Student: The target is a bacterial DUF402 domain-containing protein: MRKEYGNALRKLFSAQMKQVLPRFKEVKVKSVYCAPGERAYRWIVSEPTHCWIVLSPDLKGYDRFHVLIGWSKRARYPEVSMIPCAEQPTPDHAEFAYDEYLIRLPSLWTTIDTPWVVREFRVLTSAEDLQASMVPISQEQALNDVTPLVNDAISRLQTQGLSYLETFAGSCGVEAKTQ

The starting minibinder is: MKISEKLKNEIKELLEARGLEELFDMIRKVEVEDDSLLAHYVLPTEDGAPPPDDDIQIAMIPLDKEQAERIRSLIAQ

The two are predicted to dock like this:
């Protein structure tokens, strides 16, 4: 993801998480399973059981991001590979038995890995296209471009992601802590 | 950079024909997806320092079928 987009994305997403999902607190994670530029938000359900939301900007220069959700029953950031949308959660929630679990948020409604796309691939057909690609994106433009996507991602977390994680928390037989 | 000399020449000719010759020295990696070249490139810095890894950009350069087949073959070597 371009630096300007990544900076605007992380700033806006963290502000929205504080406002609309305050039980999830931002945590600085030192783990090989958390890439540089990712942002992690933890809800402490119980002493061993932590629920996680992860903002995952693309690492390969694509102007897109993912949102991940999951848990660890070991009081840590999940040390598992993210499960793709094609391997959706089962209707009977067999995955709730896993000690650690991490999926892309769209797994809750589709089998297709669906990122939030800030900008499509740049098509270069001329020198003018290349010169245009060299112009820096302003902070204002970057914020305007990411805002609709962050709003959609937060809305999906509120309507589907939180409900899924609350159902998991209830399955553990512990009273969820509220912040 | 592990690009063969034949592949470098093919890409260079392609870019020159389209007025994209400046892009050639910025490229770090190439792929072919469908009938398009995906060029992974970095913009030059003002001080000549290597850019951070998170500044890598991807561009799509349309190919005709013959170009796509030649480049696909050269990448596979």
């Amino acid at each position: 993801m371009r630096k300007e987009y990544g900076n605007a994305l992380r700033k806006l997403f963290s502000a929205q998480m504080k406002q609309v999902l305050p039980r999830f607190k931002e945590v600085k994670v030192k783990s090989v399973y958390c890439a540089p530029g990712e942002r992690a938000y933890r809800w402490i359900v119980s002493e061993p059981t932590h629920c996680w939301i992860v903002l995952s900007p693309d690492l390969k220069g694509y102007d897109r991001f993912h949102v991940l959700i999951g848990w660890s029953k070991r009081a840590r950031y999940p040390e598992v590979s993210m499960i793709p949308c094609a391997e959706q959660p089962t209707p009977d929630h067999a995955e709730f038995a896993y000690d650690e679990y991490l999926i892309r948020l769209p797994s809750l409604w589709t089998t297709i890995d669906t990122p939030w796309v800030v900008r499509e691939f740049r098509v270069l057909t001329s020198a003018e296209d290349l010169q245009a690609s060299m112009v820096p994106i302003s902070q204002e433009q970057a914020l305007n471009d990411v805002t609709p996507l962050v709003n959609d991602a937060i809305s999906r977390l509120q309507t589907q992601g939180l409900s899924y994680l609350e159902t998991f928390a209830g399955s553990c037989g512990v009273e969820a802590k509220t912040q | 950079m592990k690009i063969s000399e034949k592949l470098k020449n093919e890409i260079k000719e392609l870019l020159e024909a389209r007025g994209l010759e400046e892009l050639f020295d910025m490229i770090r990696k190439v792929e072919v997806e469908d009938d398009s070249l995906l060029a992974h490139y970095v913009l030059p810095t003002e001080d000549g320092a290597p850019p951070p890894d998170d500044d890598i950009q991807i561009a799509m350069i349309p190919l005709d079928k013959e170009q796509a087949e030649r480049i696909r073959s050269l990448i596979a070597q």

Tutor: All structures and outcomes here are computed predictions, untested by experiment.

Student: Assume I56M and M60A were introduced into the binder. Is binding predicted to drop?

Tutor: No, it's predicted to rise, making this mutant the incumbent. Both sit in the binder's third strand. Ile56 only grazes the target's Gly61, whereas methionine lies against Gly61 and Lys60. Ala60 gives up methionine's contact with target Phe121 but keeps the backbone hydrogen bonds to Arg122 and Leu124, which need no long side chain. Either replacement could be responsible.

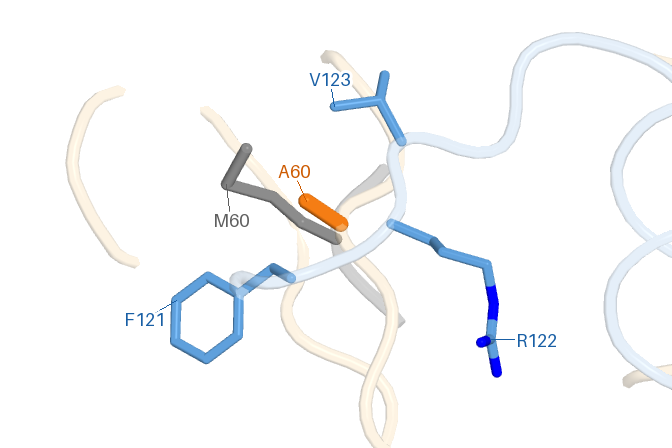
M60A beside target Phe121, Arg122 and Val123, with the old side chain gray, the new one orange and the target's residues blue. Throughout, dashed lines are the polar contacts of just the one model drawn; a bond that most other predictions lack is treated as absent in the text.

Student: Before I put I58V on the order sheet, does it hurt binding?

Tutor: No, it's predicted to help, so it is carried forward. In the same strand, valine touches the target's Gly61, Tyr62 and Phe121, just as isoleucine does. Being slightly smaller, it may let the neighbors settle: binder His40 now leans against target Lys60.

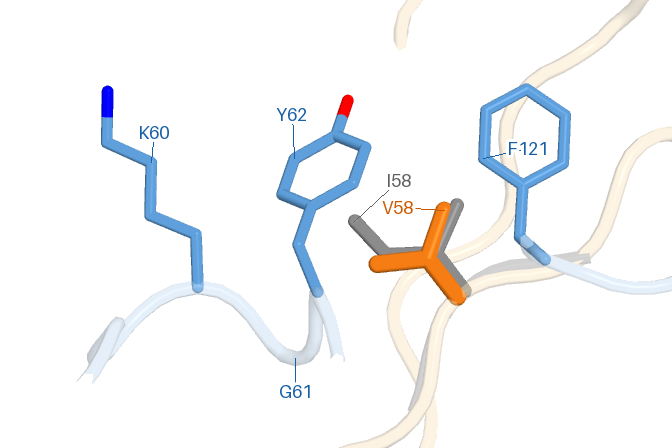
I58V with target Lys60, Gly61, Tyr62 and Phe121.

Student: How does the mutant with L20H and P62S stack up against the incumbent?

Tutor: Far behind it, with no reliable complex predicted. The binder's Leu20, in the second helix, rests against target Leu124 and Ser126, while Pro62, in the third strand, meets Val123 and Thr125. Polar replacements probably suit these snug contacts poorly, though their effects can't be separated.

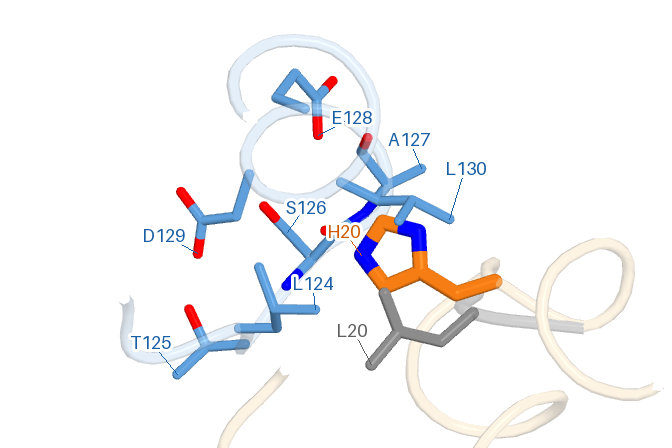
L20H laid onto the earlier design's pose, with target residues Leu124 through Leu130.

Student: Predict the effect of K29L on complex formation.

Tutor: It's predicted to be favored, and Leu29 joins the incumbent. Lys29, in the binder's first strand, puts a positive charge near the target's Lys60. Leucine nestles against that lysine instead, plausibly exchanging repulsion for contact with its hydrocarbon stem.

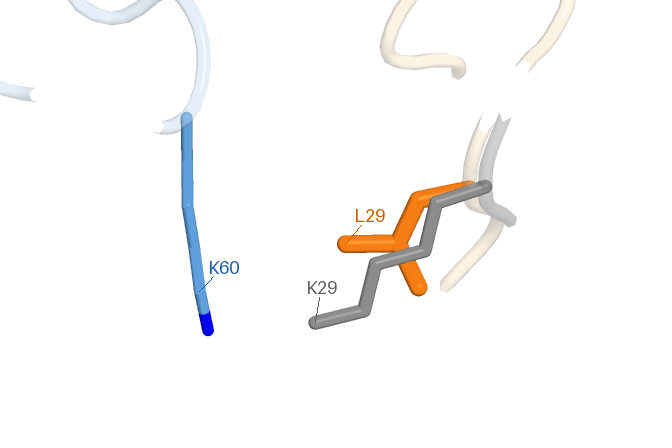
K29L with target Lys60.

Student: Does the mutant with R18T and E31R hold the target more tightly?

Tutor: Seemingly not; its predicted grip stays similar, and the incumbent stands. Position 18, in the first helix, only skims target residues Thr125 to Ala127 either way. Arg31, in the first strand, hydrogen-bonds to target Tyr62, which glutamate hardly reaches, but binder Gln57 loses its bond to the target's Ser133 backbone. These changes may cancel.

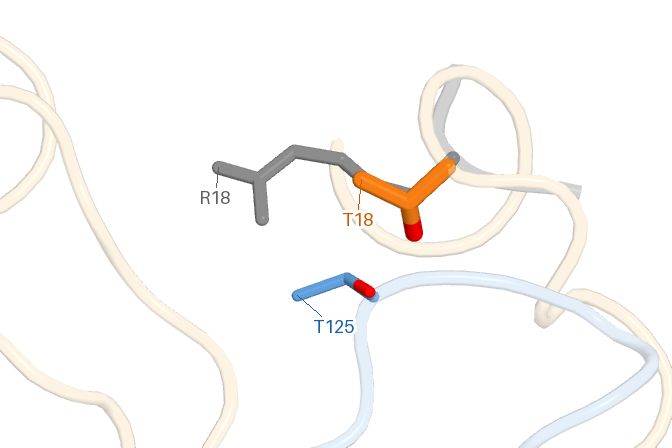
R18T with target Thr125.

Student: Assume E31D and D55N were introduced. Is binding predicted to drop?

Tutor: No, it's predicted to rise, and both are kept. Asp31 has no lasting contact with the target. In a binder loop, Asp55 sits near the target's similarly negative Glu4; asparagine removes that charge while retaining the hydrogen bond to the Lys3 backbone. Binder Leu43 and Gln57 also engage target Arg2, and Tyr41 reaches Leu130. Relief of repulsion is plausible, but neither replacement is tested alone.

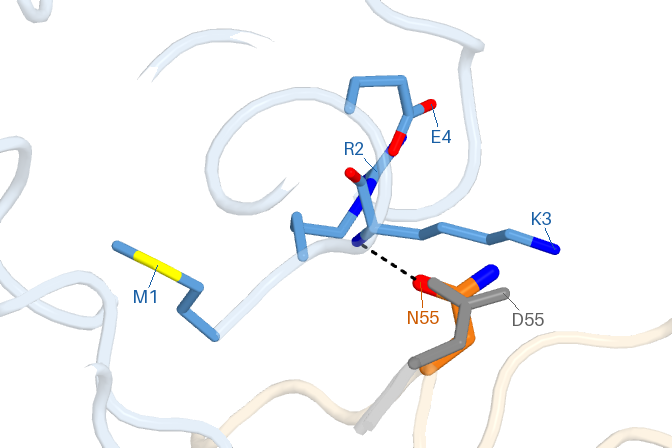
D55N with target Met1, Arg2, Lys3 and Glu4.

Student: Before I order L23G with V58S, does the pair hurt binding?

Tutor: Yes, predicted binding suffers badly, so both are dropped. Glycine nearly abandons the contact that Leu23, in the second helix, makes with target Leu130. Ser58 adds a hydrogen bond to the target's Gly61 backbone but loses Phe121. The new bond apparently cannot repay the lost hydrophobic contacts, and glycine may also loosen the helix.

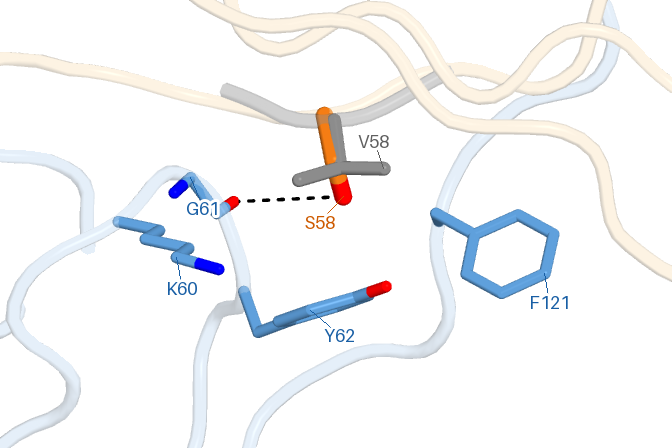
V58S with target Lys60, Gly61, Tyr62 and Phe121.

Student: Where does the mutant with E22A and I61P stand against the incumbent?

Tutor: Far behind, with no dependable binding arrangement predicted. Alanine cannot make the hydrogen bond from Glu22, in the second helix, to target Gln131. Ile61 only brushes target Leu124, but proline there could distort the binder's third strand beside its backbone pairing. Either might be at fault.

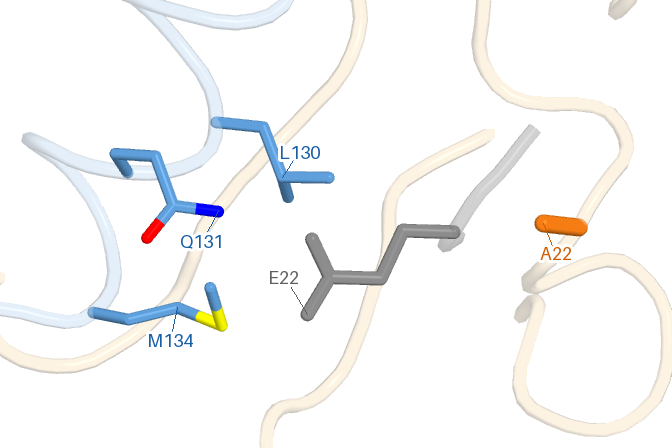
E22A laid onto the earlier design's pose, with target Leu130, Gln131 and Met134.

Student: Predict how A59I affects complex formation.

Tutor: It's predicted to be strongly disfavored, so alanine stays. Ala59, in the third strand, fits against the target's Arg122 and Leu124; isoleucine keeps only Leu124. I infer that extra bulk sits poorly so close to the paired backbones.

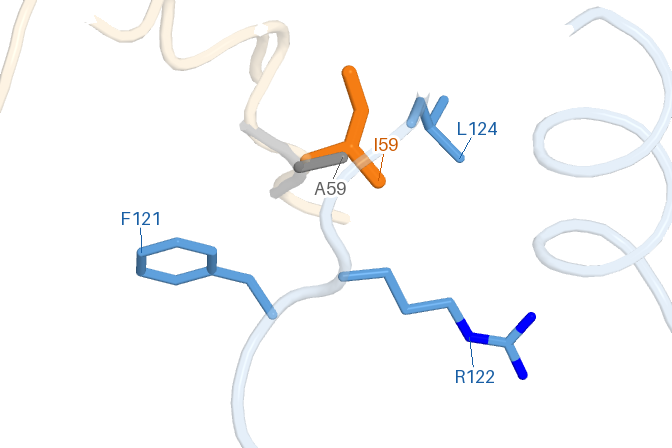
A59I with target Phe121, Arg122 and Leu124.

Student: Does the H40F mutant grip more tightly?

Tutor: Seemingly not; its predicted grip loosens, and histidine stays. From the second strand, His40 touches target Tyr62 and hydrogen-bonds to the Lys60 backbone. Phenylalanine contacts both residues but cannot form that bond, and binder Gln57 loses its bond to target Arg119. A ring with a polar atom seems to suit this spot.

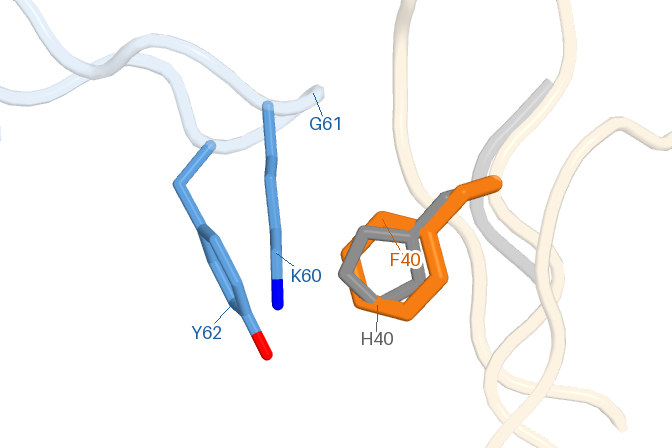
H40F with target Lys60, Gly61 and Tyr62.

Student: Assume P44L and V58W were introduced. Is binding predicted to drop?

Tutor: Yes, steeply, and no convincing complex emerges, so neither is kept. Tryptophan may overfill valine's place against target Gly61, Tyr62 and Phe121. Pro44 scarcely reaches target Met134, but it could be shaping its loop, so the cause remains uncertain.

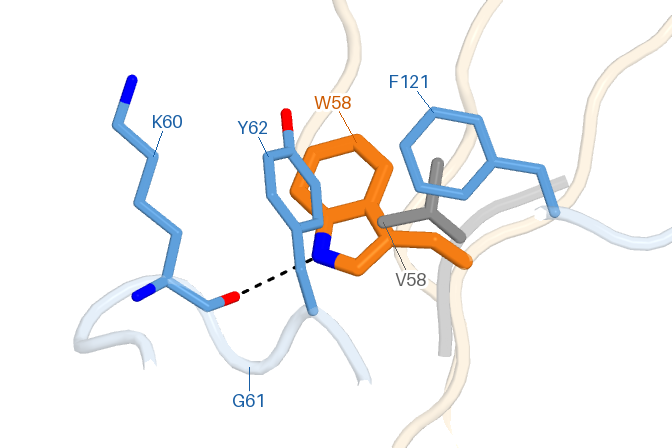
V58W with target Lys60, Gly61, Tyr62 and Phe121.

Student: Before H40R and A60V go on the order sheet, do they hurt binding?

Tutor: Yes, the predicted loss is large, and the incumbent stands. Arg40 keeps the hydrogen bond to the target's Lys60 backbone but leaves Tyr62, and brings positive charge beside that lysine. Val60 adds contact with target Val123, yet binder Leu38 and Tyr41 lose the target's Phe121 and Leu130, respectively. The pair may shift the surrounding fit.

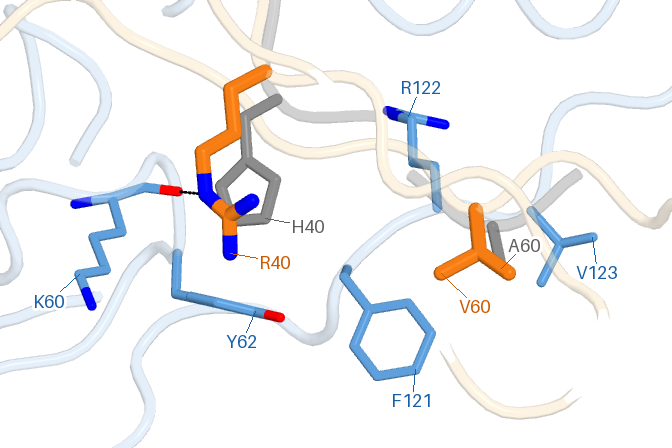
A60V and H40R with target Lys60, Tyr62, Phe121, Arg122 and Val123.

Student: How does the mutant with A59L and A60K stack up?

Tutor: It's predicted to be far behind the incumbent. Both larger side chains retain the alanines' partners, and the lysine adds target Val123. However, binder Val58 loses its backbone bond to target Gly61, and Pro62 leaves Thr125. Bulk in mid-strand may disturb the contacts on either side.

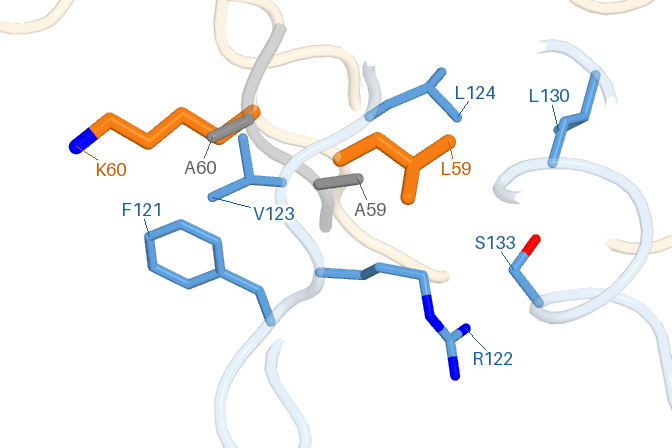
A60K and A59L with target Phe121, Arg122, Val123, Leu124, Leu130 and Ser133.

Student: Predict the effect of L20I with A59Y on complex formation.

Tutor: It's predicted to be disfavored, so neither is adopted. Both keep their old partners, with Ile20 adding target Ala127 and Tyr59 adding Ser133. Meanwhile, binder His40 moves its hydrogen bond from the target's Lys60 to Gly61, and Gln57 loses target Arg119. The wider contact may come at the expense of fit.

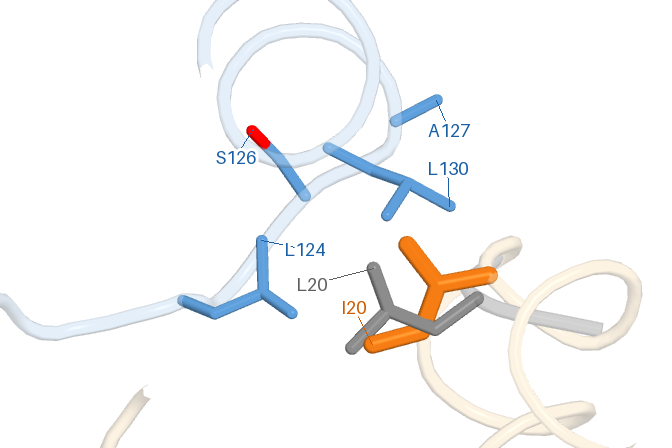
L20I with target Leu124, Ser126, Ala127 and Leu130.

Student: Does the mutant with L20Y and L43Q hold on more tightly?

Tutor: Seemingly not; its predicted grip is weaker, and both leucines stay. Tyr20 adds hydrogen bonds to the target backbone at Leu124 and Ser126. Gln43, in a loop, bonds to the backbone at Ser133 and Met134 but lets go of Arg2. Elsewhere, the binder's Tyr41, Gln57 and Val58 lose links to target Leu130, Arg119 and Gly61, respectively, which may outweigh those gains.

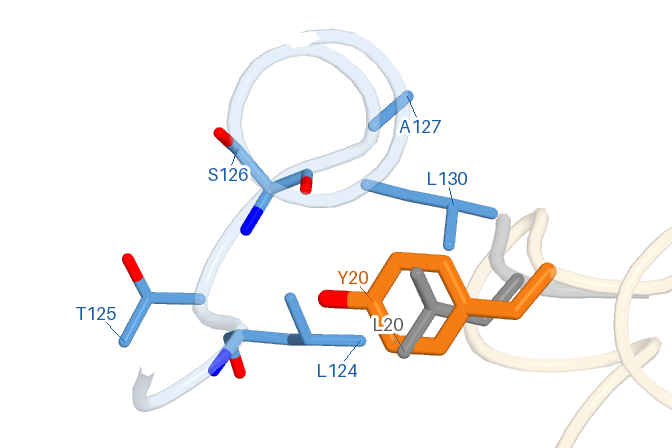
L20Y with target Leu124, Thr125, Ser126, Ala127 and Leu130.

Student: Assume N55Y and V58F were introduced. Is binding predicted to drop?

Tutor: Yes, sharply, so the incumbent stands. Tyr55 trades the bond to the target's Lys3 backbone for one to Asn7. Phe58 keeps valine's partners, but binder Leu38, Tyr41 and Leu43 lose contacts with the target. The rings may be crowding the interface, and a new salt bridge from binder Asp54 to target Arg10 does not compensate.

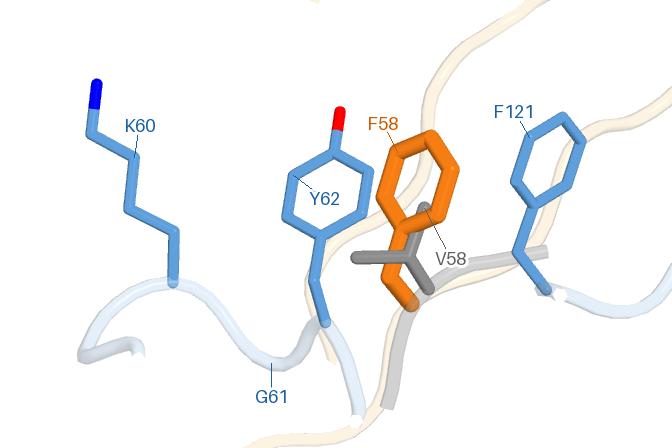
V58F with target Lys60, Gly61, Tyr62 and Phe121.

Student: Before I order L23V with V58Y, would they hurt binding?

Tutor: Yes, severely by prediction, with no trustworthy placement on the target; neither is kept. Valine may be too short to reach target Leu130 as Leu23 does, and tyrosine too large for Val58's place. Every mutant with a ring at 58 fares badly, although each carries another replacement.

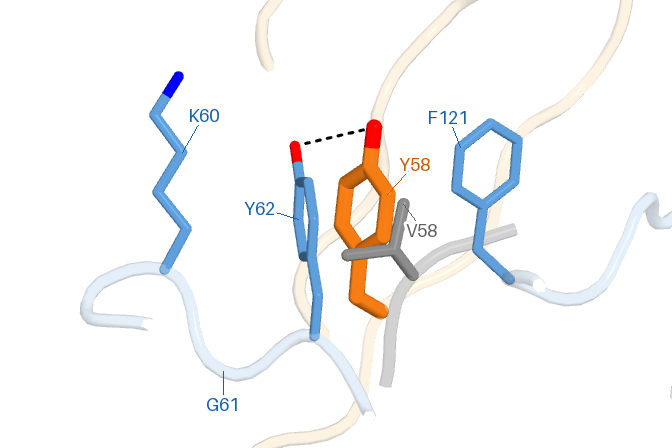
V58Y with target Lys60, Gly61, Tyr62 and Phe121.

Student: How does the L20S mutant stack up against the incumbent?

Tutor: Far behind it in predicted binding. Leu20 covers the target's Leu124, Ser126 and Leu130. Serine loses Leu124 and only skims the others, while binder Tyr41 also loses Leu130. This lone replacement suggests the patch needs a substantial hydrophobic side chain.

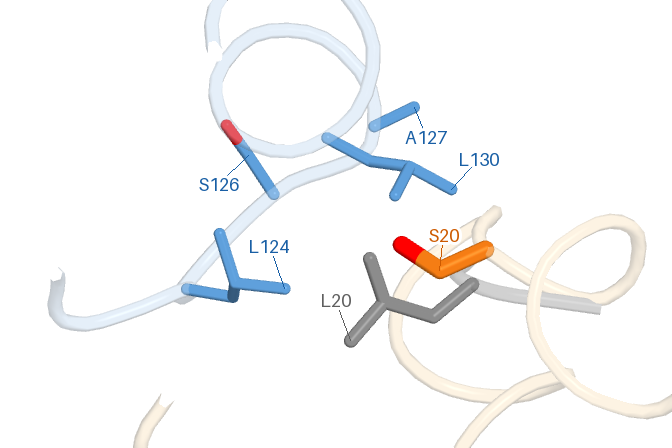
L20S with target Leu124, Ser126, Ala127 and Leu130.

Student: Which design is best overall?

Tutor: The one with K29L, E31D, D55N, I56M, I58V and M60A. It's predicted to bind far better than the start, with a confidently modelled interface: MKISEKLKNEIKELLEARGLEELFDMIRLVDVEDDSLLAHYVLPTEDGAPPPDDNMQVAAIPLDKEQAERIRSLIAQ

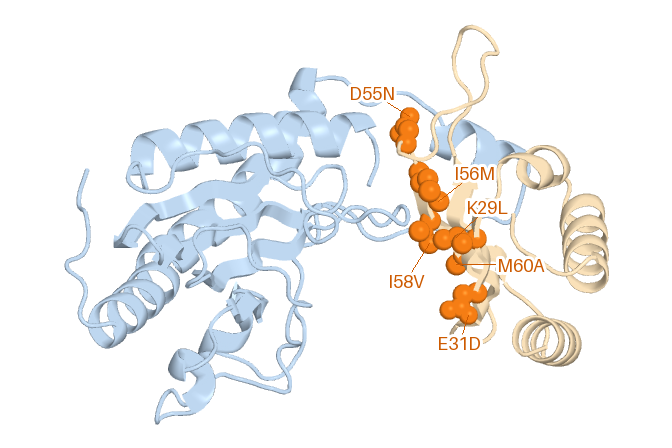
The final complex, with the target pale blue, the binder pale orange and side chains that differ from the start as orange spheres.

Student: What does this target want from a binder?

Tutor: The predictions favor a strand of compact side chains, Val58, Ala59 and Ala60, whose backbone pairs with the target's Gly61, Arg122 and Leu124. They favor leucines at binder positions 20 and 23 over the hydrophobic patch of target Leu124 and Leu130. Around the target's Lys60, they favor nonpolar Leu29 and Met56, with His40 bonding to its backbone, and near the target's Glu4, neutral Asn55. The best design also retains Glu22, Tyr41, Leu43, Gln57 and Pro62 as supporting contacts.

They argue against enlarging position 59 or putting serine at 20. Less certainly, since the evidence comes from paired replacements, they disfavor rings or serine at 58, shrinking 23 and proline at 61. Avoid like charges facing across the interface, and be wary of added contacts that displace existing ones.